# Substitutions in a nanobody against a ferritin-like diiron protein

Target, a ferritin-like diiron domain-containing protein from Chromatiales: MSMRSNSRVIGLLGRALQLEMESAQQHMTRASLVSLWGDQALADHLTRLSDEEMGHADLITRQMLLLGYAPPGLSLNPVRPGRNPDEILALSRAHEWETVRFYEESANWFRRFQPDETGALFAHLLEQELGHVRQLGG

Starting nanobody (VHH): QVQLVESGGGLVQPGGSLRLSCAASGFTFSDSAMTWVRQAPGKGPEWIAVILSYGTTDRTDSTKGRFTISRDNAKNTLYLQMTSLKPEDTALYYCAKYDGSGSGLEYRGPGTQVTVSS

Here is the predicted structure of the unmutated complex.
Amino acid sequence: MSMRSNSRVIGLLGRALQLEMESAQQHMTRASLVSLWGDQALADHLTRLSDEEMGHADLITRQMLLLGYAPPGLSLNPVRPGRNPDEILALSRAHEWETVRFYEESANWFRRFQPDETGALFAHLLEQELGHVRQLGG
Amino acid sequence: QVQLVESGGGLVQPGGSLRLSCAASGFTFSDSAMTWVRQAPGKGPEWIAVILSYGTTDRTDSTKGRFTISRDNAKNTLYLQMTSLKPEDTALYYCAKYDGSGSGLEYRGPGTQVTVSS
């Protein structure tokens, strides 16, 4: 495995971790907000998404540790809580689509240049994030 | 600007097949995720399938694997191959371009009617 290939892999894992942690925080904040508005059904849905994103972060962290690297410190974008349920869903879908785009590009790179367990992880996470887009209305 | 035009719908008997097409213009088709959505009479829109820029696909479980999305980037055309059609598949089918906000609804075609009836 070349030095440049290792650097790319760690960079992709670091970006994935950032996206997942950011998504978890966004979903958690929105869940709390709609719960305060009295919409417990939407709050429960967003909480489940946040929990799933934290599970993704755990998988990415484990993969980084298996490769011999500590996860980096993260700088997350500020939360956009949204003004109403429709905006909350739209903002949530937009973030999920950004994550989907990242995972497809990354999984394609692994498939072409370095088919391994990290690539399999990214393909699996891509499937999970497409599921989230479906749950948020496509 | 962005223009999507569906075709290939029509009346078909149960068990039949149809291939829907969506001709796209006004954007870089090969860089875009594309979707098929249907709307049955009296129901809200139902997402059917998506195909991503690198060819990854996903589809709703409700069609039980009978519908397959594909794309031809050289022709700027999206397809939906439908097989084993059932009366409950009767709907307006339209394609949509993902608009970066996650909605998909901002850029859609007028749709093509599929009617499954004996």

The site lay on a helical surface of the target, where hydrophobic W97, V100, L126 and L130 were bordered by charged E104 and R134. The starting binder approached mainly through CDR2, with further contacts from CDR3 and framework W47. Numbering is sequential along each chain and follows no antibody scheme.

All structures and binding effects were model predictions, and experiments might show otherwise. Each design was built from and compared with the reference, the best design up to that point.

## Design 1: Y54R, G55R, G100A

When Y54R, G55R and G100A were applied to the binder, predicted binding fell sharply. Binder Y54 and G55 had hydrogen-bonded through their backbones to target E104, and the tyrosine had rested against target E104, E105 and N108. Binder G100 had lacked a stable contact. The variant could not be placed reliably, so adding arginines beside acidic residues brought no evident benefit in this combination.

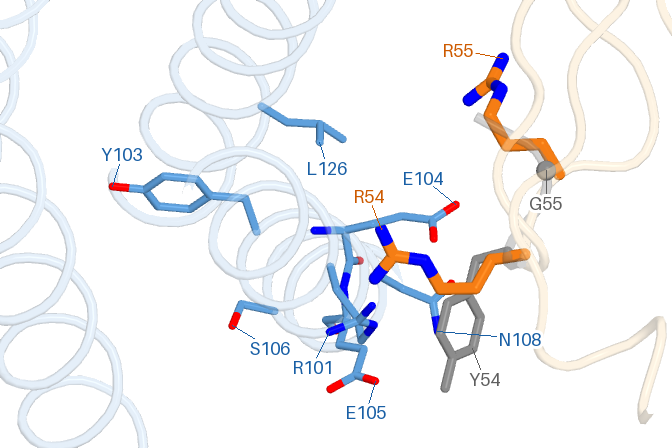
Y54R and G55R overlaid on the earlier pose, with old side chains in gray, new ones in orange and target residues, including E104, E105 and N108, in blue. These views use one predicted model apiece and draw its polar contacts as dashes; the discussion ignores those that don't recur across predictions.

## Design 2: S101W, G102K

S101W with G102K probably impaired binding severely, according to the model. Binder S101 had grazed target A94, and the backbone of binder G102 had hydrogen-bonded to target R93. No dependable pose emerged, possibly because the loop could not accommodate both large side chains.

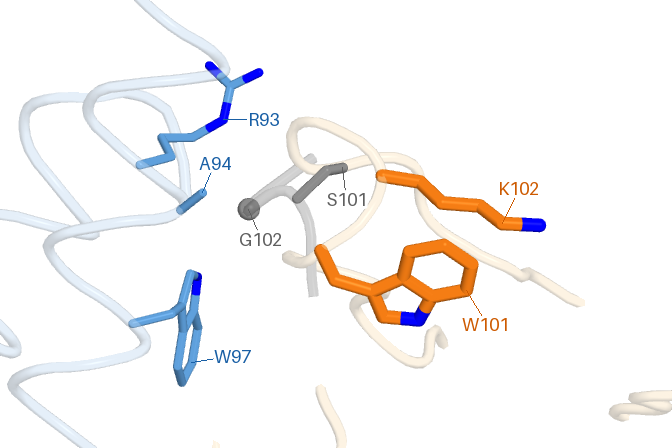
S101W and G102K overlaid on the earlier pose near target R93, A94 and W97.

## Design 3: Y98N, G102Q, S103T

Y98N, G102Q and S103T on the binder moved predicted binding up from the reference. Binder N98 lay against target W97, as the tyrosine had. Binder Q102 lost the backbone bond to target R93, which binder T103 now brushed. These contacts did not explain the gain, and no single substitution could be credited. All three were carried forward in the new reference.

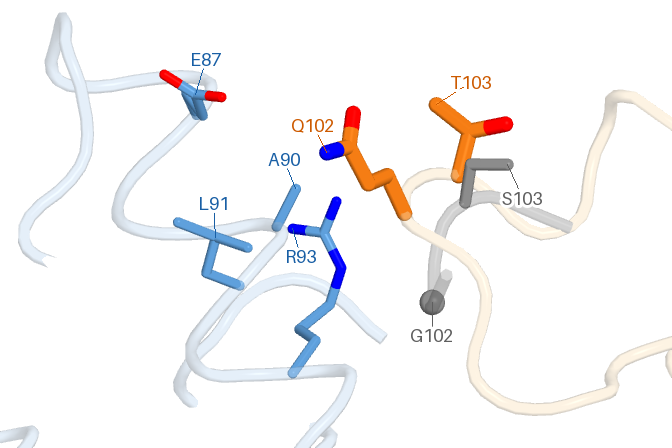
G102Q and S103T near target E87, A90, L91 and R93, with the old binder overlaid on the new pose.

## Design 4: Y54F, N98F, G100D

Upon Y54F, N98F and G100D, the modelled complex formed far less readily. The substitutions removed the hydroxyl from binder Y54, returned a ring to the position facing target W97, and put a carboxylate where binder G100 had skimmed target A94, W97 and R101. Without a credible pose, their effects could not be separated.

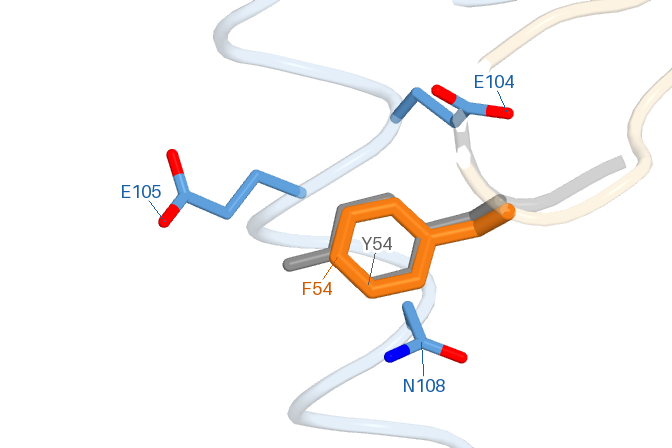
Y54F beside target E104, E105 and N108.

## Design 5: L52V

Predicted affinity following L52V decreased greatly. Binder L52 had nestled among target W97, V100, E104 and L130, and the valine variant found no convincing placement. Valine is also hydrophobic but is shorter and branches nearer the backbone, which suggested that this patch required the reach and shape of leucine.

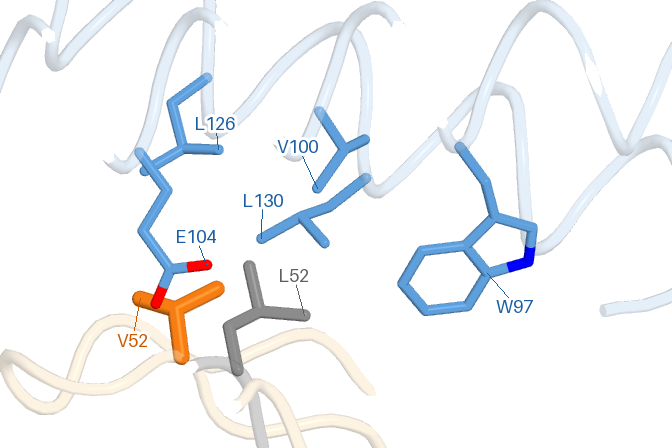
L52V among target W97, V100, E104, L126 and L130.

## Design 6: V50W, L52R, G55K

With V50W, L52R and G55K applied, computed binding dropped steeply. Binder V50 had touched target W97, binder L52 had covered the hydrophobic patch, and the binder G55 backbone had bonded to target E104. The variant had no reliable pose. Extra bulk and a buried charge were plausible causes, although neither was tested alone.

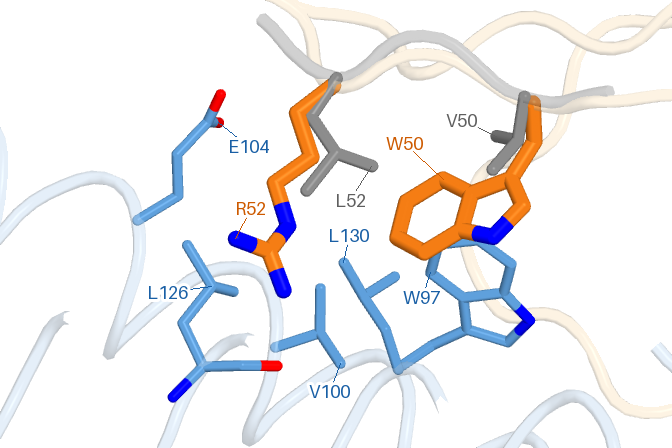
L52R and V50W overlaid on the earlier pose near target W97, V100, L126 and L130.

## Design 7: Y54S, N98P

Y54S with N98P was predicted to impair binding. Binder S54 kept the backbone bond to target E104 and added a side-chain bond, but lost contact with target E105 and N108. Binder P98 still met target W97. The pose shifted, bringing new contacts with target W97, G138 and R80 while breaking the hydrogen bonds from binder G55 and T56 to target E104. The gains apparently did not offset the disruption of CDR2.

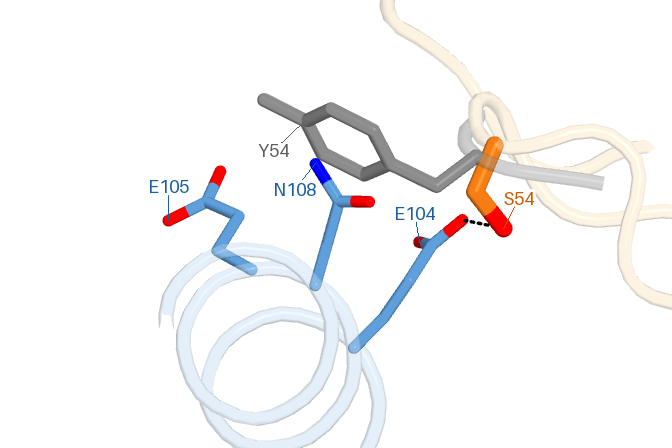
Y54S beside target E104, E105 and N108.

## Design 8: A33Y

A33Y on the binder put predicted binding far above the reference. The alanine in CDR1 had scarcely reached target W97, whereas the tyrosine packed against target W97, V100, R101 and E104 and hydrogen-bonded to that glutamate. The ring probably filled unused space while its hydroxyl suited the polar border. Binder L52 lost contact with target W97 and V100, and binder Y54 with target E105, apparently at an acceptable cost. A33Y was carried forward.

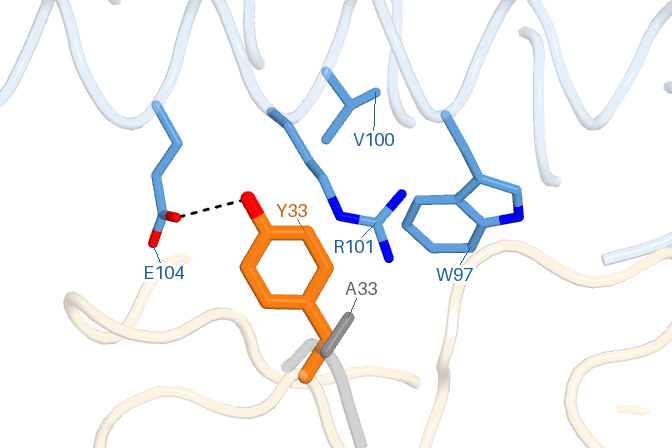
A33Y among target W97, V100, R101 and E104.

## Design 9: Y33L, Y54S

Upon Y33L and Y54S, the complex was predicted to form much less readily. Both binder tyrosines had lain against target E104, and the variant lacking them could not be positioned with confidence. Leucine cannot reproduce the ring or side-chain hydrogen bond of binder Y33, though Y54S may also have contributed.

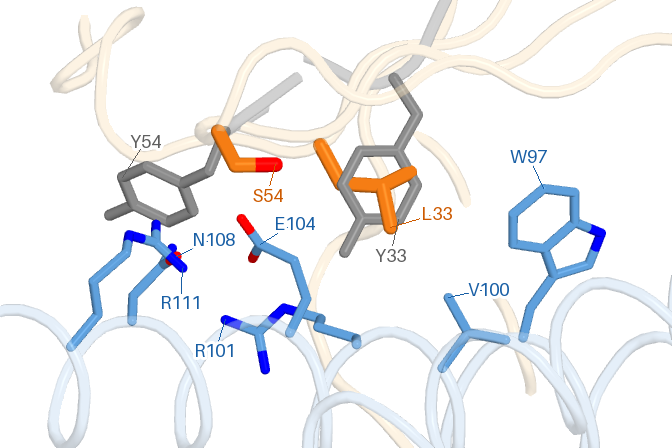
Y33L and Y54S near target W97, R101, E104 and N108.

## Design 10: Y54S, Q102F

Computed affinity following Y54S and Q102F decreased sharply. Binder S54 gained a hydrogen bond to target E104 but no longer reached target N108, while binder F102, like the glutamine, made no lasting contact. Elsewhere, CDR2 gained contacts around target W97, V100 and E104 but lost packing against target L126 and R134. Those losses may have mattered, but did not clearly account for so large a drop.

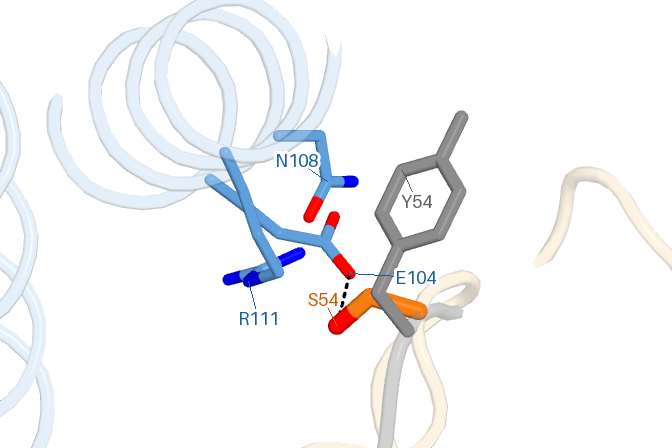
Y54S beside target E104, N108 and R111.

## Design 11: N98V, Q102V

When N98V and Q102V were applied, predicted binding went up. Binder V98 retained the contact with target W97, and binder V102 met target L91, whereas the glutamine had had no regular partner. Compact nonpolar side chains probably suited these hydrophobic neighbours, although neither substitution was isolated. Both entered the reference.

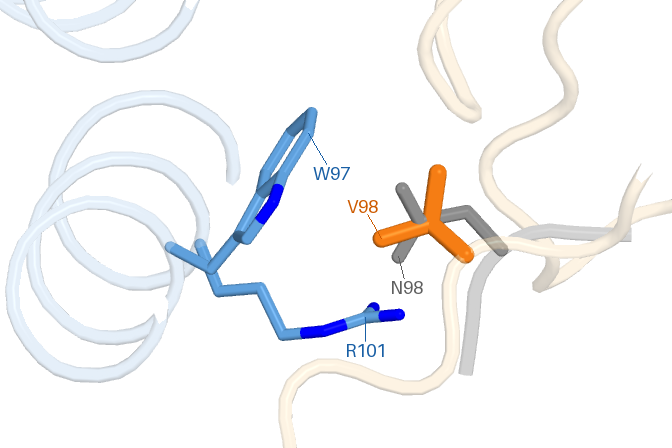
N98V beside target W97 and R101.

## Design 12: Y54L

Y54L probably impaired binding, as modelled. Binder L54 preserved the backbone bond to target E104 and the packing against target E104 and N108. Binder V50 exchanged target L130 for W97, while binder D31 and S53 gained hydrogen bonds. The contacts gave no clear explanation, though a flat ring may have fitted the helix surface better than a branched chain.

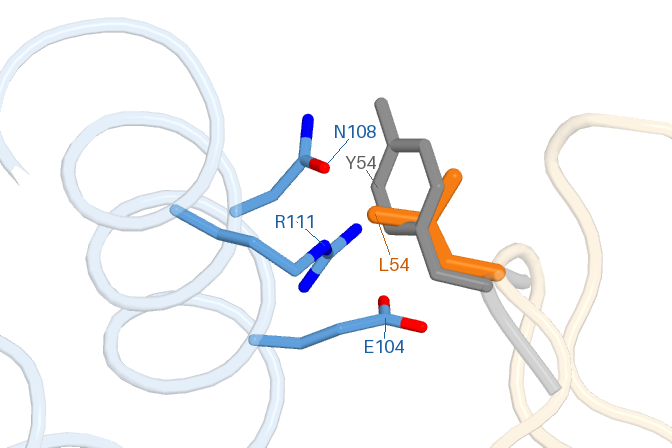
Y54L beside target E104, N108 and R111.

## Design 13: Y54L, V98L, G100L

Y54L, V98L and G100L on the binder left predicted binding far below the reference. Binder L54 and L98 kept their predecessors' contacts, and binder L100 pressed against target W97 and R101. However, binder Y33 lost its packing with target V100 and E104, and binder V50 with target L130. The decline exceeded that for Y54L alone, suggesting that the bulkier CDR3 disturbed the seating of binder Y33.

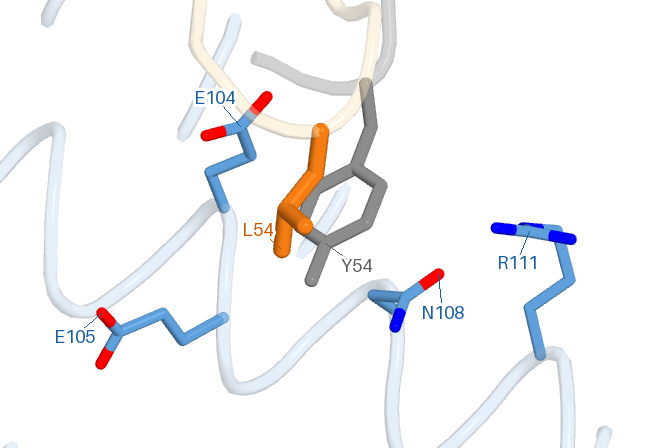
Y54L beside target E104, E105, N108 and R111.

## Design 14: Y54T

Upon Y54T, the modelled complex formed less readily. Binder T54 kept its backbone bond to target E104, and both it and binder S53 added hydrogen bonds to that residue. Contact with target N108 disappeared, as did that between binder V50 and target L130. Extra polar bonds appeared not to replace the broader packing of tyrosine.

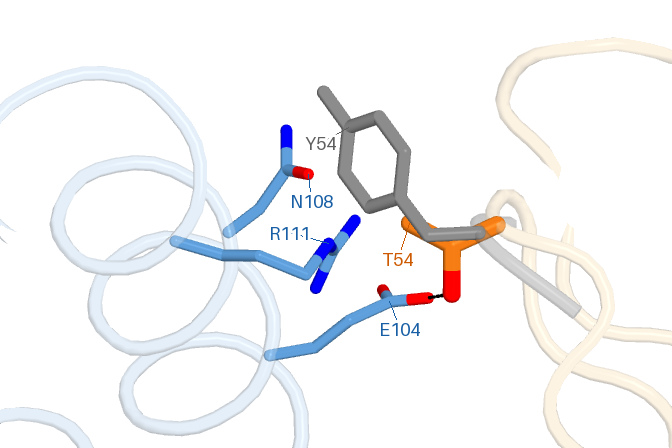
Y54T beside target E104, N108 and R111.

## Design 15: Y54T, G100H

Expected affinity following Y54T and G100H decreased. Binder T54 again traded contact with target N108 for a hydrogen bond to target E104. Binder H100 leaned on target W97 and hydrogen-bonded to target R101, whereas glycine had made only glancing contacts. These additions did not rescue the threonine variant.

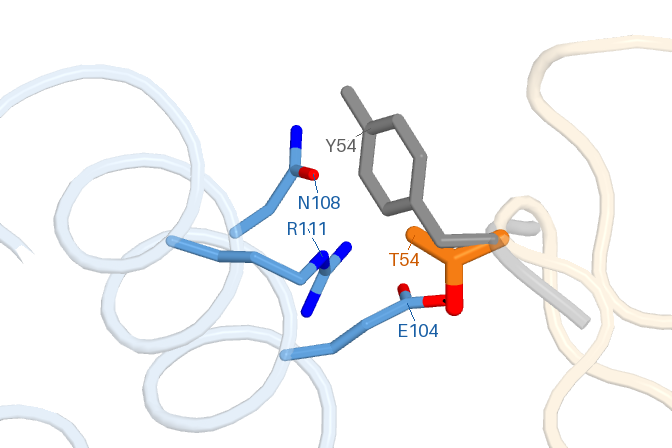
Y54T with target E104, N108 and R111.

## Design 16: Y33M, Y54S, V98L

With Y33M, Y54S and V98L applied, predicted binding fell steeply. The binder lost both rings flanking target E104 and carried a larger side chain at the position facing target W97. No trustworthy pose was obtained. The result resembled that of design 9, consistent with a preference for the paired tyrosines.

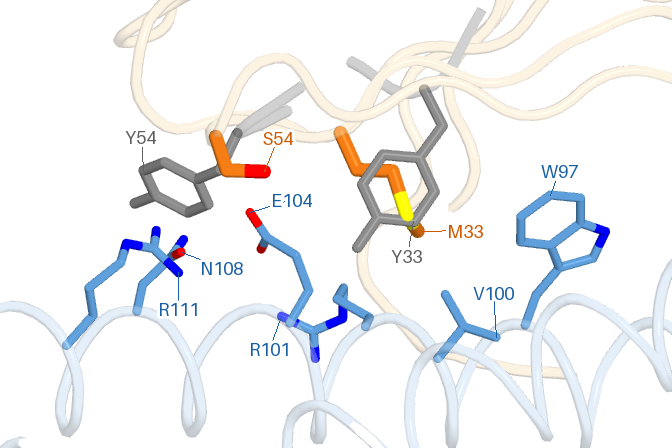
Y33M and Y54S near target W97, R101, E104 and N108.

## The final design

Design 11 was the best overall, with predicted binding far better than that of the start and a confidently modelled interface. It differed from the start by A33Y, Y98V, G102V and S103T.

Final sequence: QVQLVESGGGLVQPGGSLRLSCAASGFTFSDSYMTWVRQAPGKGPEWIAVILSYGTTDRTDSTKGRFTISRDNAKNTLYLQMTSLKPEDTALYYCAKVDGSVTGLEYRGPGTQVTVSS

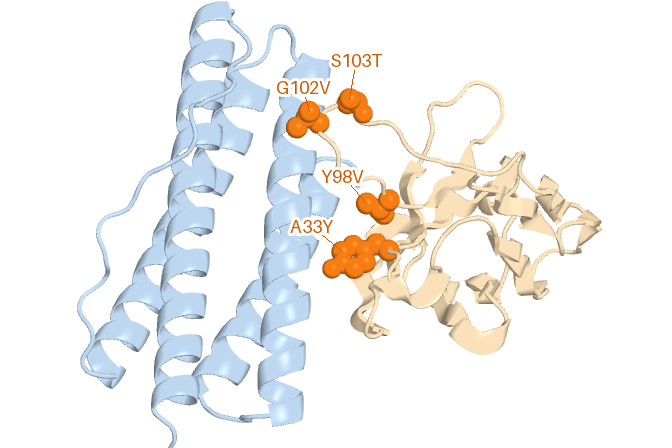
The whole final complex, with the target in pale blue, the binder in pale orange and side chains that differ from the start as orange spheres.

## What the predictions favored

The predictions favored a binder that covered the target's hydrophobic patch while hydrogen-bonding to target E104. Single substitutions gave the firmest support to binder Y33, which spanned target W97 to E104, to binder L52, which reached target V100, L126 and L130, and to binder Y54, which lay along target E104 and N108. In CDR3, binder V98 and V102 were favored as a pair, facing target W97 and L91. The final interface also retained backbone bonds from binder S53 and Y54 to target E104. Binder W47 packed against target R134 and binder D58 formed a salt bridge with it, though neither binder residue was varied.

The predictions disfavored shortening binder L52 or replacing binder Y54 with a smaller, nonaromatic residue, even one that added hydrogen bonds. Positive charges in CDR2, loss of binder Y33 and larger residues in place of binder G100 also appeared only in poorer designs, but always alongside other substitutions, so the case for avoiding them was less certain.